Substitutions in a minibinder against an archaeal Toprim domain-containing protein

The target was a Toprim domain-containing protein from Candidatus Bathyarchaeota archaeon.

Target sequence: MKKRRRIKSTYEALKRLPRLLGEIETLADAVIVEGSRDLEALRHLGFRGVVILFSQVGVSDADFMDATSKGHGSVVILTDFDEEGLKIDRFLSDGLERRGVKVEKGLRHEMNRIMVTLRISAIESLDNIHKK

Starting binder sequence: MKAALAKLEAGVKAGKSTDEIAAKAATIIFVVLFTKEDLPENVEILKKIISDPKFQESKDGVEYLKLHLEKIKNKTKDEEIKKSAEELLKVLS

Here is the predicted structure of the unmutated complex.
């Protein structure tokens, strides 16, 4: 039955999510998110790695890119998986890669797969996955 | 940078969400330290902002900021950045 298959897939995604966050903590120096609600969601899931906000901080894009490149050798970009979030991902990836930062695109792709299974596209929506 | 610091200070004084303020503070501190933009002056401004009783009342916010500063302090090979992170940590004790 499609209902039973969806419940098993959701259960498997919920089990994979903490493991992926642990892998991100090990493999990347920092995670870049759009704003503070995204950070709150990751922290509520137990993520203890460095999180850098790209939006809502008031620093210039150049200062953000320069500091990131001087402070971190590798990052995971966890902007939302909607049109705007994908645009930001491309912008950050291009700027940071030119500055010598390793952008861990595989880890972002795995997050996307989990979030598609959970039927969400915004990182902050991860805060609501136990209420559905 | 001065605009970002002014905005952070205003948020602290307004008593905004603990997670929001701590996240913004951690990011601004990260940028200030690694760009070294007016480093002595901006560190003193940051000390004033995070020492505000309204920020210090936030146990979760203080612990979050301590976590980031400890990671910077322990991982950086730049002595100026390390010293500045240590100065900011002292204010949070």

All structures and binding outcomes below were computed, not measured.

Mutant 1. For Tyr64→Phe + His68→Glu, binding was expected to be weaker than that of the current lead, initially the starting design. In the binder's fifth helix, Tyr64 had packed against target Leu39 and Arg43, whereas Phe reached only Leu39. Glu68 formed a salt bridge with that arginine but gave up the histidine's contact with target Val50. The new ion pair apparently did not repay the lost packing.

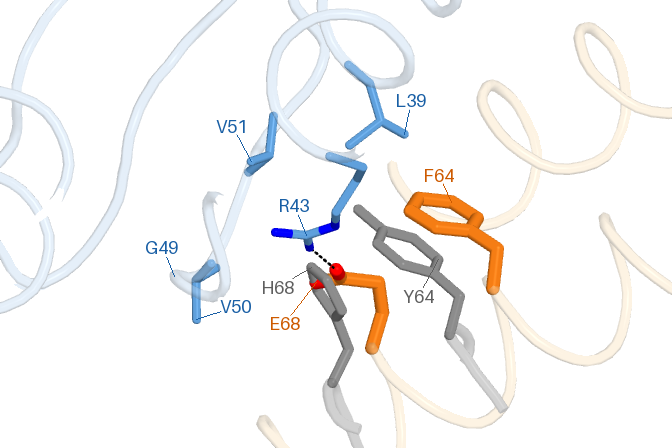
Tyr64→Phe + His68→Glu near target Leu39, Arg43 and Val50, with old side chains gray, new ones orange and target residues blue. Dashes in these pictures mark polar contacts in a single prediction; the text counts only contacts that most of the models share.

Mutant 2. Thr27→Asn + Thr35→Ser had a large predicted cost for complex formation. In the binder's second helix, Thr27 had hydrogen-bonded to the backbone of target Leu53 and packed against Leu53 and Val57, while Thr35 touched target Ala67. The mutant could not be placed reliably. Both substitutions removed a methyl group that may have helped the packing.

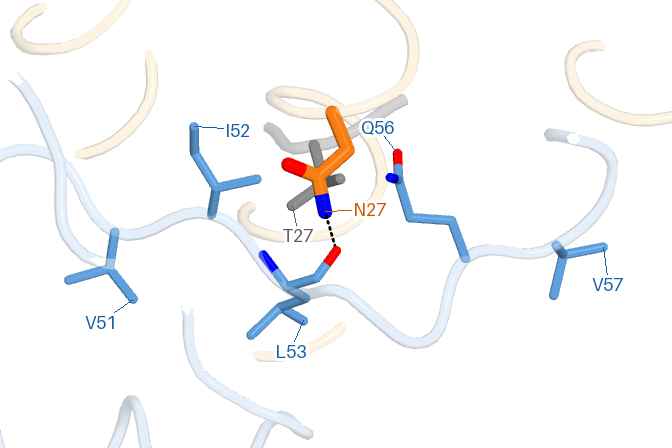
Thr27→Asn beside target Ile52, Leu53 and Val57.

Mutant 3. Compared with the current lead, the binder carrying Tyr64→Val showed a large loss of predicted affinity. No dependable binding geometry emerged. A short, branched hydrocarbon could probably neither span target Leu39 and Arg43, as the ring had, nor offer the arginine a polar partner.

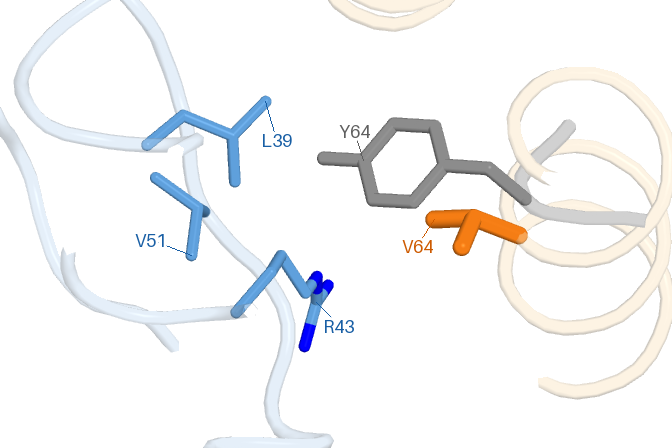
Tyr64→Val, overlaid on the earlier design's pose, near target Leu39 and Arg43.

Mutant 4. Modelling placed Glu37→Lys above the current lead. This binder loop residue had held a negative charge near target Asp63, and lysine replaced the likely repulsion with a salt bridge. The benefit came despite the loss of a hydrogen bond from binder Lys71 to the backbone of target Arg48. The mutant became the current lead.

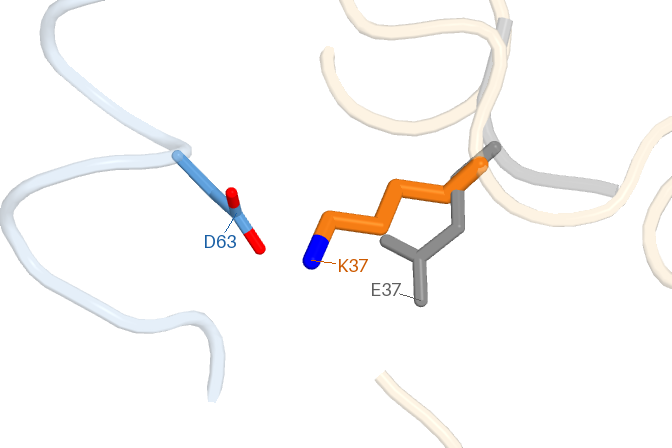
Glu37→Lys beside target Asp63.

Mutant 5. The Lys24→Asn + Thr35→Ser variant was expected to bind less tightly than the current lead. Lys24 had lain against target Gln56; Asn instead hydrogen-bonded to Ser55 and touched Val57 in the same region. Ser35 kept neither of the threonine's contacts, with target Asp63 and Ala67, and binder Asp19 came near the like-charged target Glu40. Either substitution could have been responsible.

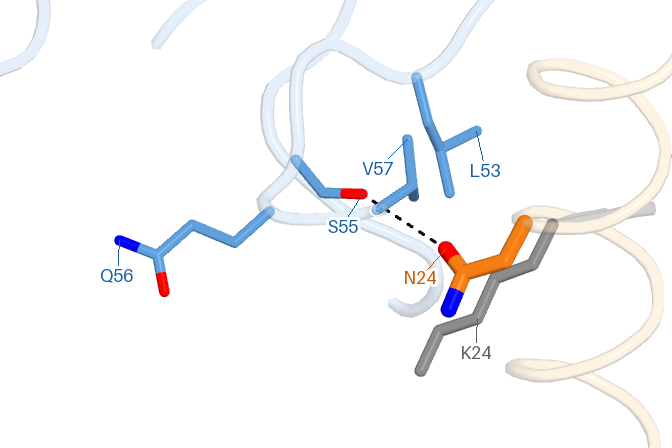
Lys24→Asn near target Ser55, Gln56 and Val57.

Mutant 6. The predicted consequence of Phe30→Tyr was weaker association. From the binder's second helix, Phe30 had nestled among target Ile52, Ala67, Thr68, Gly71 and His72, where a strand meets a helix. Tyrosine retained only His72, suggesting that this snug site accommodated the added hydroxyl poorly.

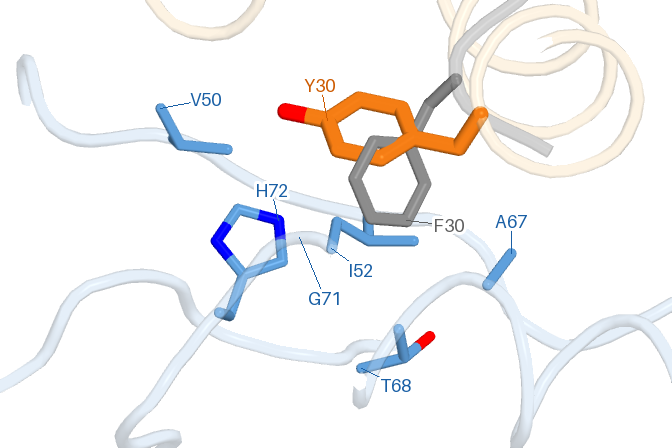
Phe30→Tyr among target Ile52, Ala67, Thr68, Gly71 and His72.

Mutant 7. With Ile28→Lys, the binder showed a steep drop in predicted affinity relative to the current lead. Ile28 had packed against Val57 in a target loop, and the mutant had no well-defined placement. A charged amine was presumably ill suited to this nonpolar neighbour.

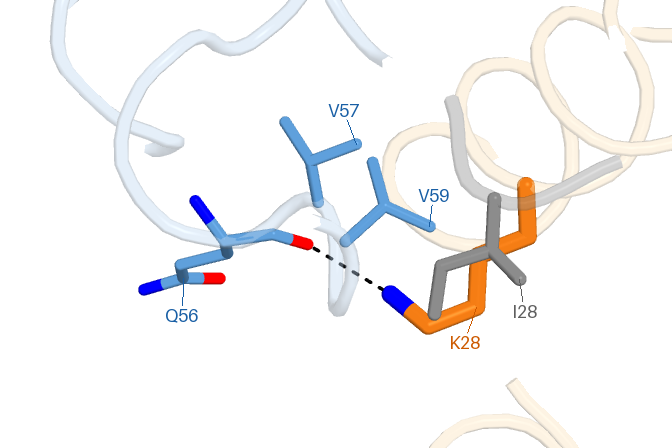
Ile28→Lys near target Gln56, Val57 and Val59.

Mutant 8. Phe34→Gly + Asp60→Asn fell far below the current lead in modelled binding. Phe34 had covered Ala67, Lys70 and Gly71 on a target helix. Glycine only grazed the first two, and binder Phe30 also lost touch with target Gly71. Asp60 had been marginally near target Arg43, and Asn had no lasting contact. Removal of the ring was the likelier cause, although it was not tested alone.

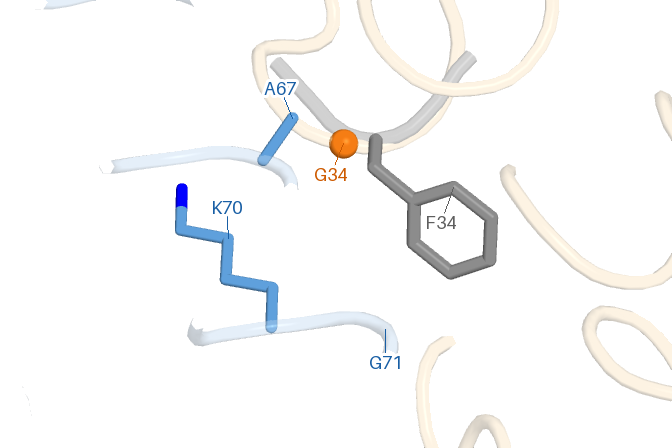
Phe34→Gly facing target Ala67, Lys70 and Gly71.

Mutant 9. For Phe34→Thr + His68→Ala, much weaker binding was expected than for the current lead. The complex could not be modelled with confidence. Smaller side chains replaced the rings that had met the target's Ala67–Gly71 surface and its Val50, plausibly loosening both contacting binder helices at once.

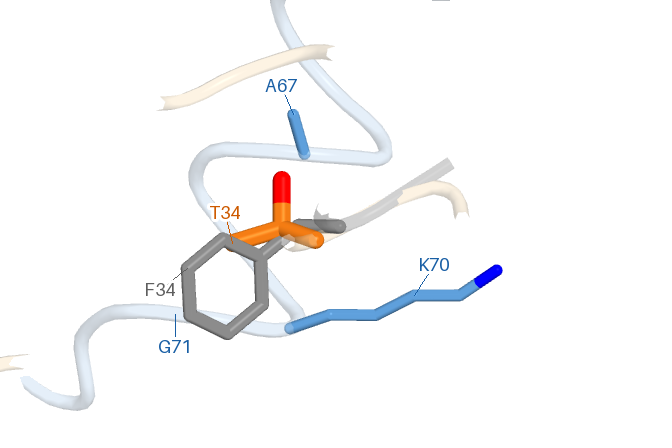
Phe34→Thr facing target Ala67, Lys70 and Gly71.

Mutant 10. Ile28→Val + Phe34→Tyr brought a predicted gain in complex formation. Tyr34 preserved the aromatic cover over target Ala67, Lys70 and Gly71, while the shorter Val28 only brushed target Val57. Elsewhere, binder Ala4, Thr27 and Lys37 gained packing against target Val59, Leu53 and Asp63, respectively, and binder Tyr64 lost a hydrogen bond to the target Val51 backbone. A subtle reseating may have helped, but neither substitution could be credited separately. Both were carried forward in the current lead.

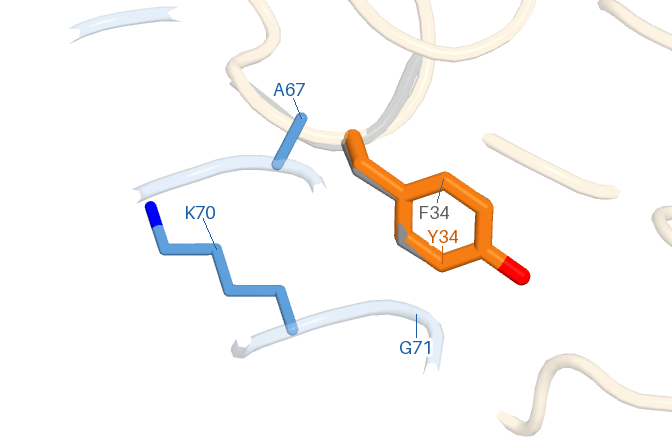
Phe34→Tyr facing target Ala67, Lys70 and Gly71.

Mutant 11. Relative to the current lead, the binder carrying Glu57→Lys + Tyr64→Asp showed a large gain in predicted affinity. Asp64 traded the ring's packing on target Leu39 and Arg43 for a salt bridge with Arg43, and binder His68 gained a hydrogen bond to the target Val51 backbone. Binder Ala4, Thr35 and Lys37 shed some packing. Position 57, in the binder's fourth helix, had no persistent target contact before or after. Charge pairing at position 64 was thus the more evident explanation, though an indirect effect of Lys57 remained possible. This mutant became the current lead.

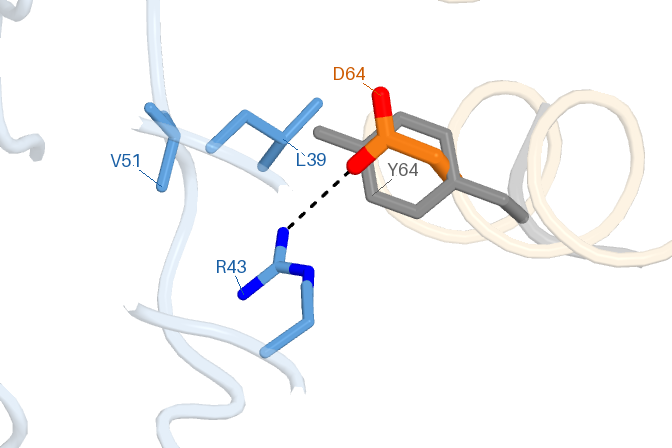
Tyr64→Asp near target Leu39, Arg43 and Val51.

Mutant 12. Prediction put Val31→Ala + Lys75→Arg far below the current lead. Val31 had packed against target Val59, Asp63 and Ala67, of which alanine reached only Val59. Arg75 kept the salt bridge to target Asp29 but lacked the lysine's hydrogen bonds to target His72 and the Gly71 backbone. Binder Phe30 also lost contact with that glycine. Preserving charge and nonpolar character was apparently insufficient when shape changed.

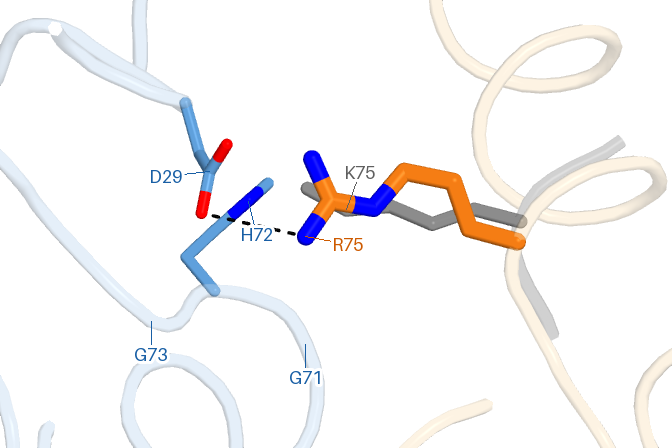
Lys75→Arg near target Asp29, Gly71 and His72.

Mutant 13. Phe30→Tyr + Tyr34→Met was expected to bind much more weakly than the current lead. Tyr30 kept most of the phenylalanine's contacts this time but missed target Gly71, and Met34 no longer reached target Lys70. Binder Lys75 lost its hydrogen bond to the target Gly71 backbone. Tyr30 had already been unfavorable alone, and exchanging a flat ring for flexible methionine may have added to the penalty.

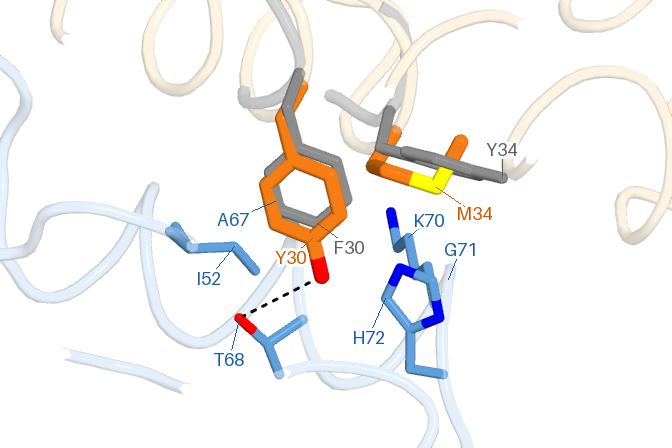
Phe30→Tyr + Tyr34→Met near target Ile52, Ala67, Lys70, Gly71 and His72.

Mutant 14. The computed effect of Phe30→Val on complex formation was a loss. Valine made only glancing contact with target Ala67 and His72 and none with Ile52, Thr68 or Gly71. Together with mutant 6, this suggested that the site needed a side chain both large and nonpolar.

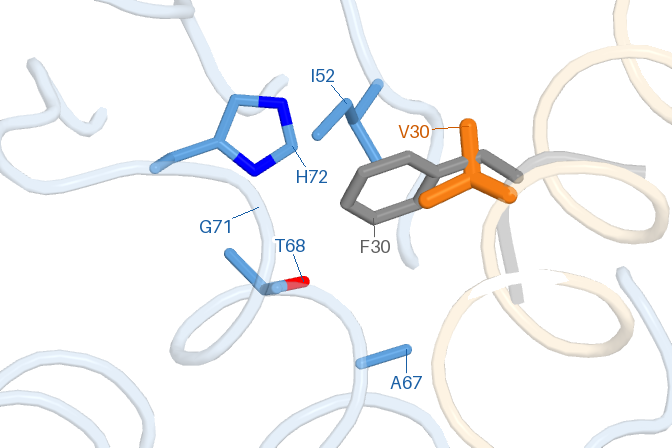
Phe30→Val among target Ile52, Ala67, Thr68, Gly71 and His72.

Mutant 15. Against the current lead, the binder carrying Ala23→Thr + Val28→Ala showed sharply lower predicted affinity. Thr23 packed against target Leu39, which alanine had only skimmed, while Ala28 gave up the faint contact with target Val57. Binder Phe30 lost target Gly71, and binder Met1 lost target Asp63. These modest changes did not readily explain so large a decline.

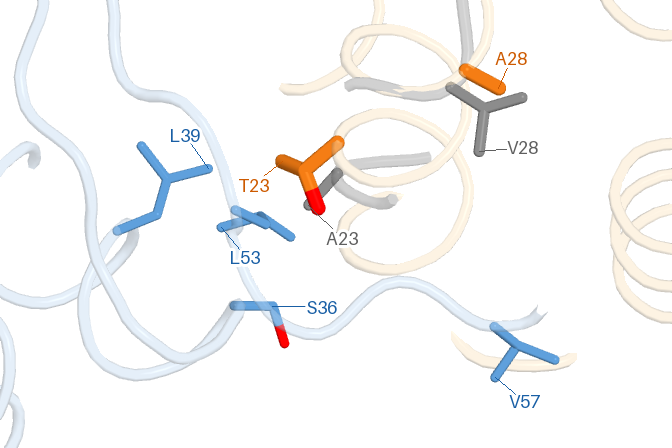
Ala23→Thr + Val28→Ala near target Ser36, Leu39, Leu53 and Val57.

Mutant 16. Lys7→Asn + Tyr34→Asp was modelled as binding far less well than the current lead. No credible arrangement of the complex was obtained. Lys7, in the binder's first helix, had scarcely met target Gln56, so the likelier cause lay at position 34. A short carboxylate was probably a poor cover for target Ala67 and Gly71, even with Lys70 nearby.

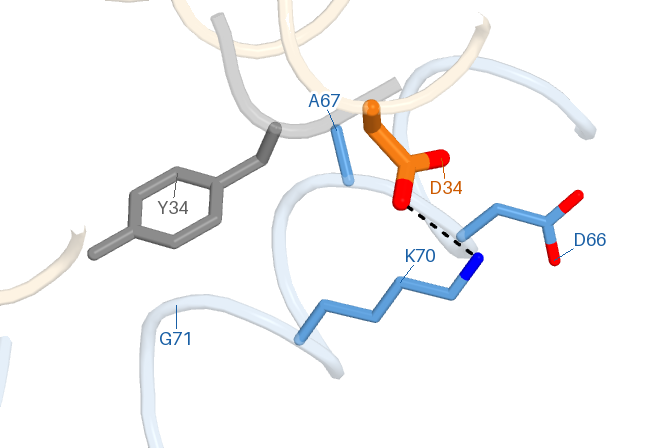
Tyr34→Asp near target Asp66, Ala67, Lys70 and Gly71.

Mutant 17. For Asp64→Ile + Leu67→Ser, the expected binding was much weaker than the current lead's. The salt bridge from Asp64 to target Arg43 and the packing of Leu67 on target Val50 both disappeared, and neither replacement held a contact. Binder Lys24 and His68 also lost hydrogen bonds to the target backbone. Each site had seemingly received the opposite of the chemistry it favored.

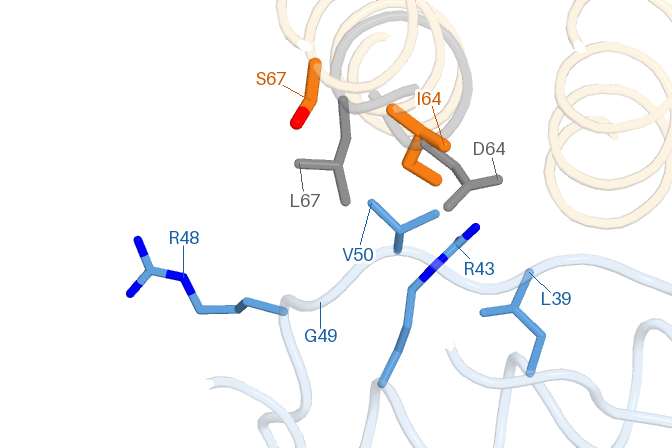
Asp64→Ile + Leu67→Ser near target Leu39, Arg43 and Val50.

Mutant 18. Lys7→Gly + Lys37→Asn made essentially no predicted difference to complex formation, and the current lead was retained. Gly7 lost a marginal contact with target Gln56, and Asn37 lost the salt bridge to target Asp63. This suggested that mutant 4 owed more to removing a negative charge than to forming an ion pair, although Gly7 or small packing gains by binder Met1 and Thr35 could have masked a cost.

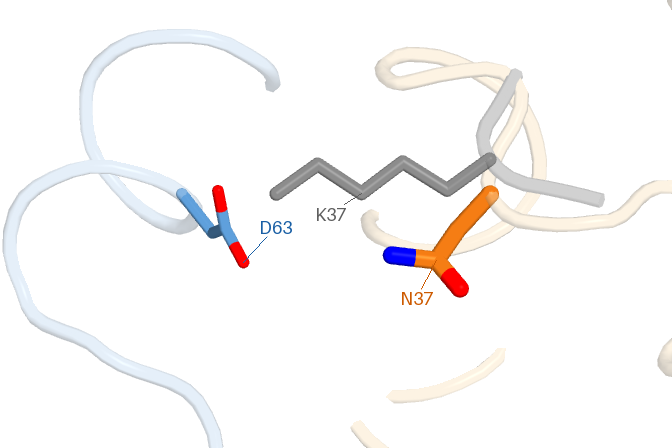
Lys37→Asn beside target Asp63.

Mutant 19. In comparison with the current lead, the binder carrying Asp64→Gln + His68→Met showed a large loss of predicted affinity. Neutral Gln64 hardly reached target Arg43. Met68 kept neither the histidine's packing on target Val50 nor its hydrogen bond to the target Val51 backbone, and binder Lys71 also left Val50. The fifth helix thus appeared to have lost much of its hold.

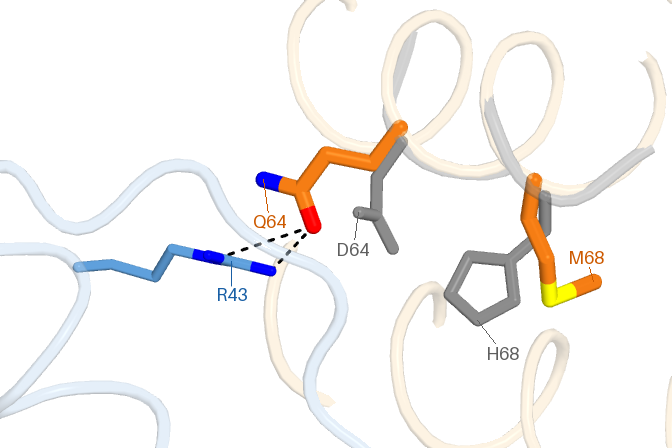
Asp64→Gln + His68→Met near target Arg43, with the previous binder overlaid on the new pose.

The best design overall was mutant 11, which carried Ile28→Val + Phe34→Tyr + Glu37→Lys + Glu57→Lys + Tyr64→Asp. It had a confidently modelled interface and was predicted to bind far better than the starting design.

Final binder sequence: MKAALAKLEAGVKAGKSTDEIAAKAATVIFVVLYTKKDLPENVEILKKIISDPKFQKSKDGVEDLKLHLEKIKNKTKDEEIKKSAEELLKVLS

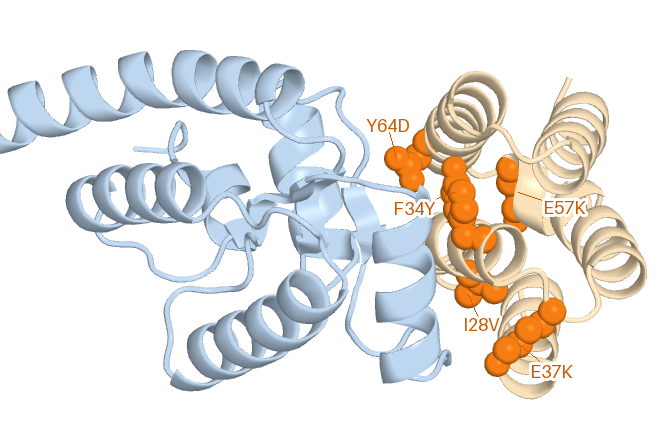
The final complex, with the target pale blue, the binder pale orange and side chains differing from the start shown as orange spheres.

The predictions favored a binder with close, largely nonpolar packing from its second helix. Phe30 suited the site between target Ile52 and His72, and Phe or Tyr at binder position 34 suited target Ala67, Lys70 and Gly71. The best design also kept Val31 against target Val59, Asp63 and Ala67, Thr27 bonded to the target Leu53 backbone, and a branched nonpolar residue at position 28 near target Val57. Along the fifth helix, the favored arrangement was Asp64 opposite target Arg43, Leu67 and His68 on target Val50, with the histidine bonded to the Val51 backbone, and Lys75 opposite target Asp29.

Single substitutions argued against Tyr or Val at binder position 30, Lys at 28, Val at 64 and Glu at 37, where Lys or neutral Asn appeared acceptable beside target Asp63. Paired substitutions argued, less directly, against nonaromatic residues at position 34, against neutralizing Asp64, and against replacing Thr27, Val31, Leu67, His68 or Lys75.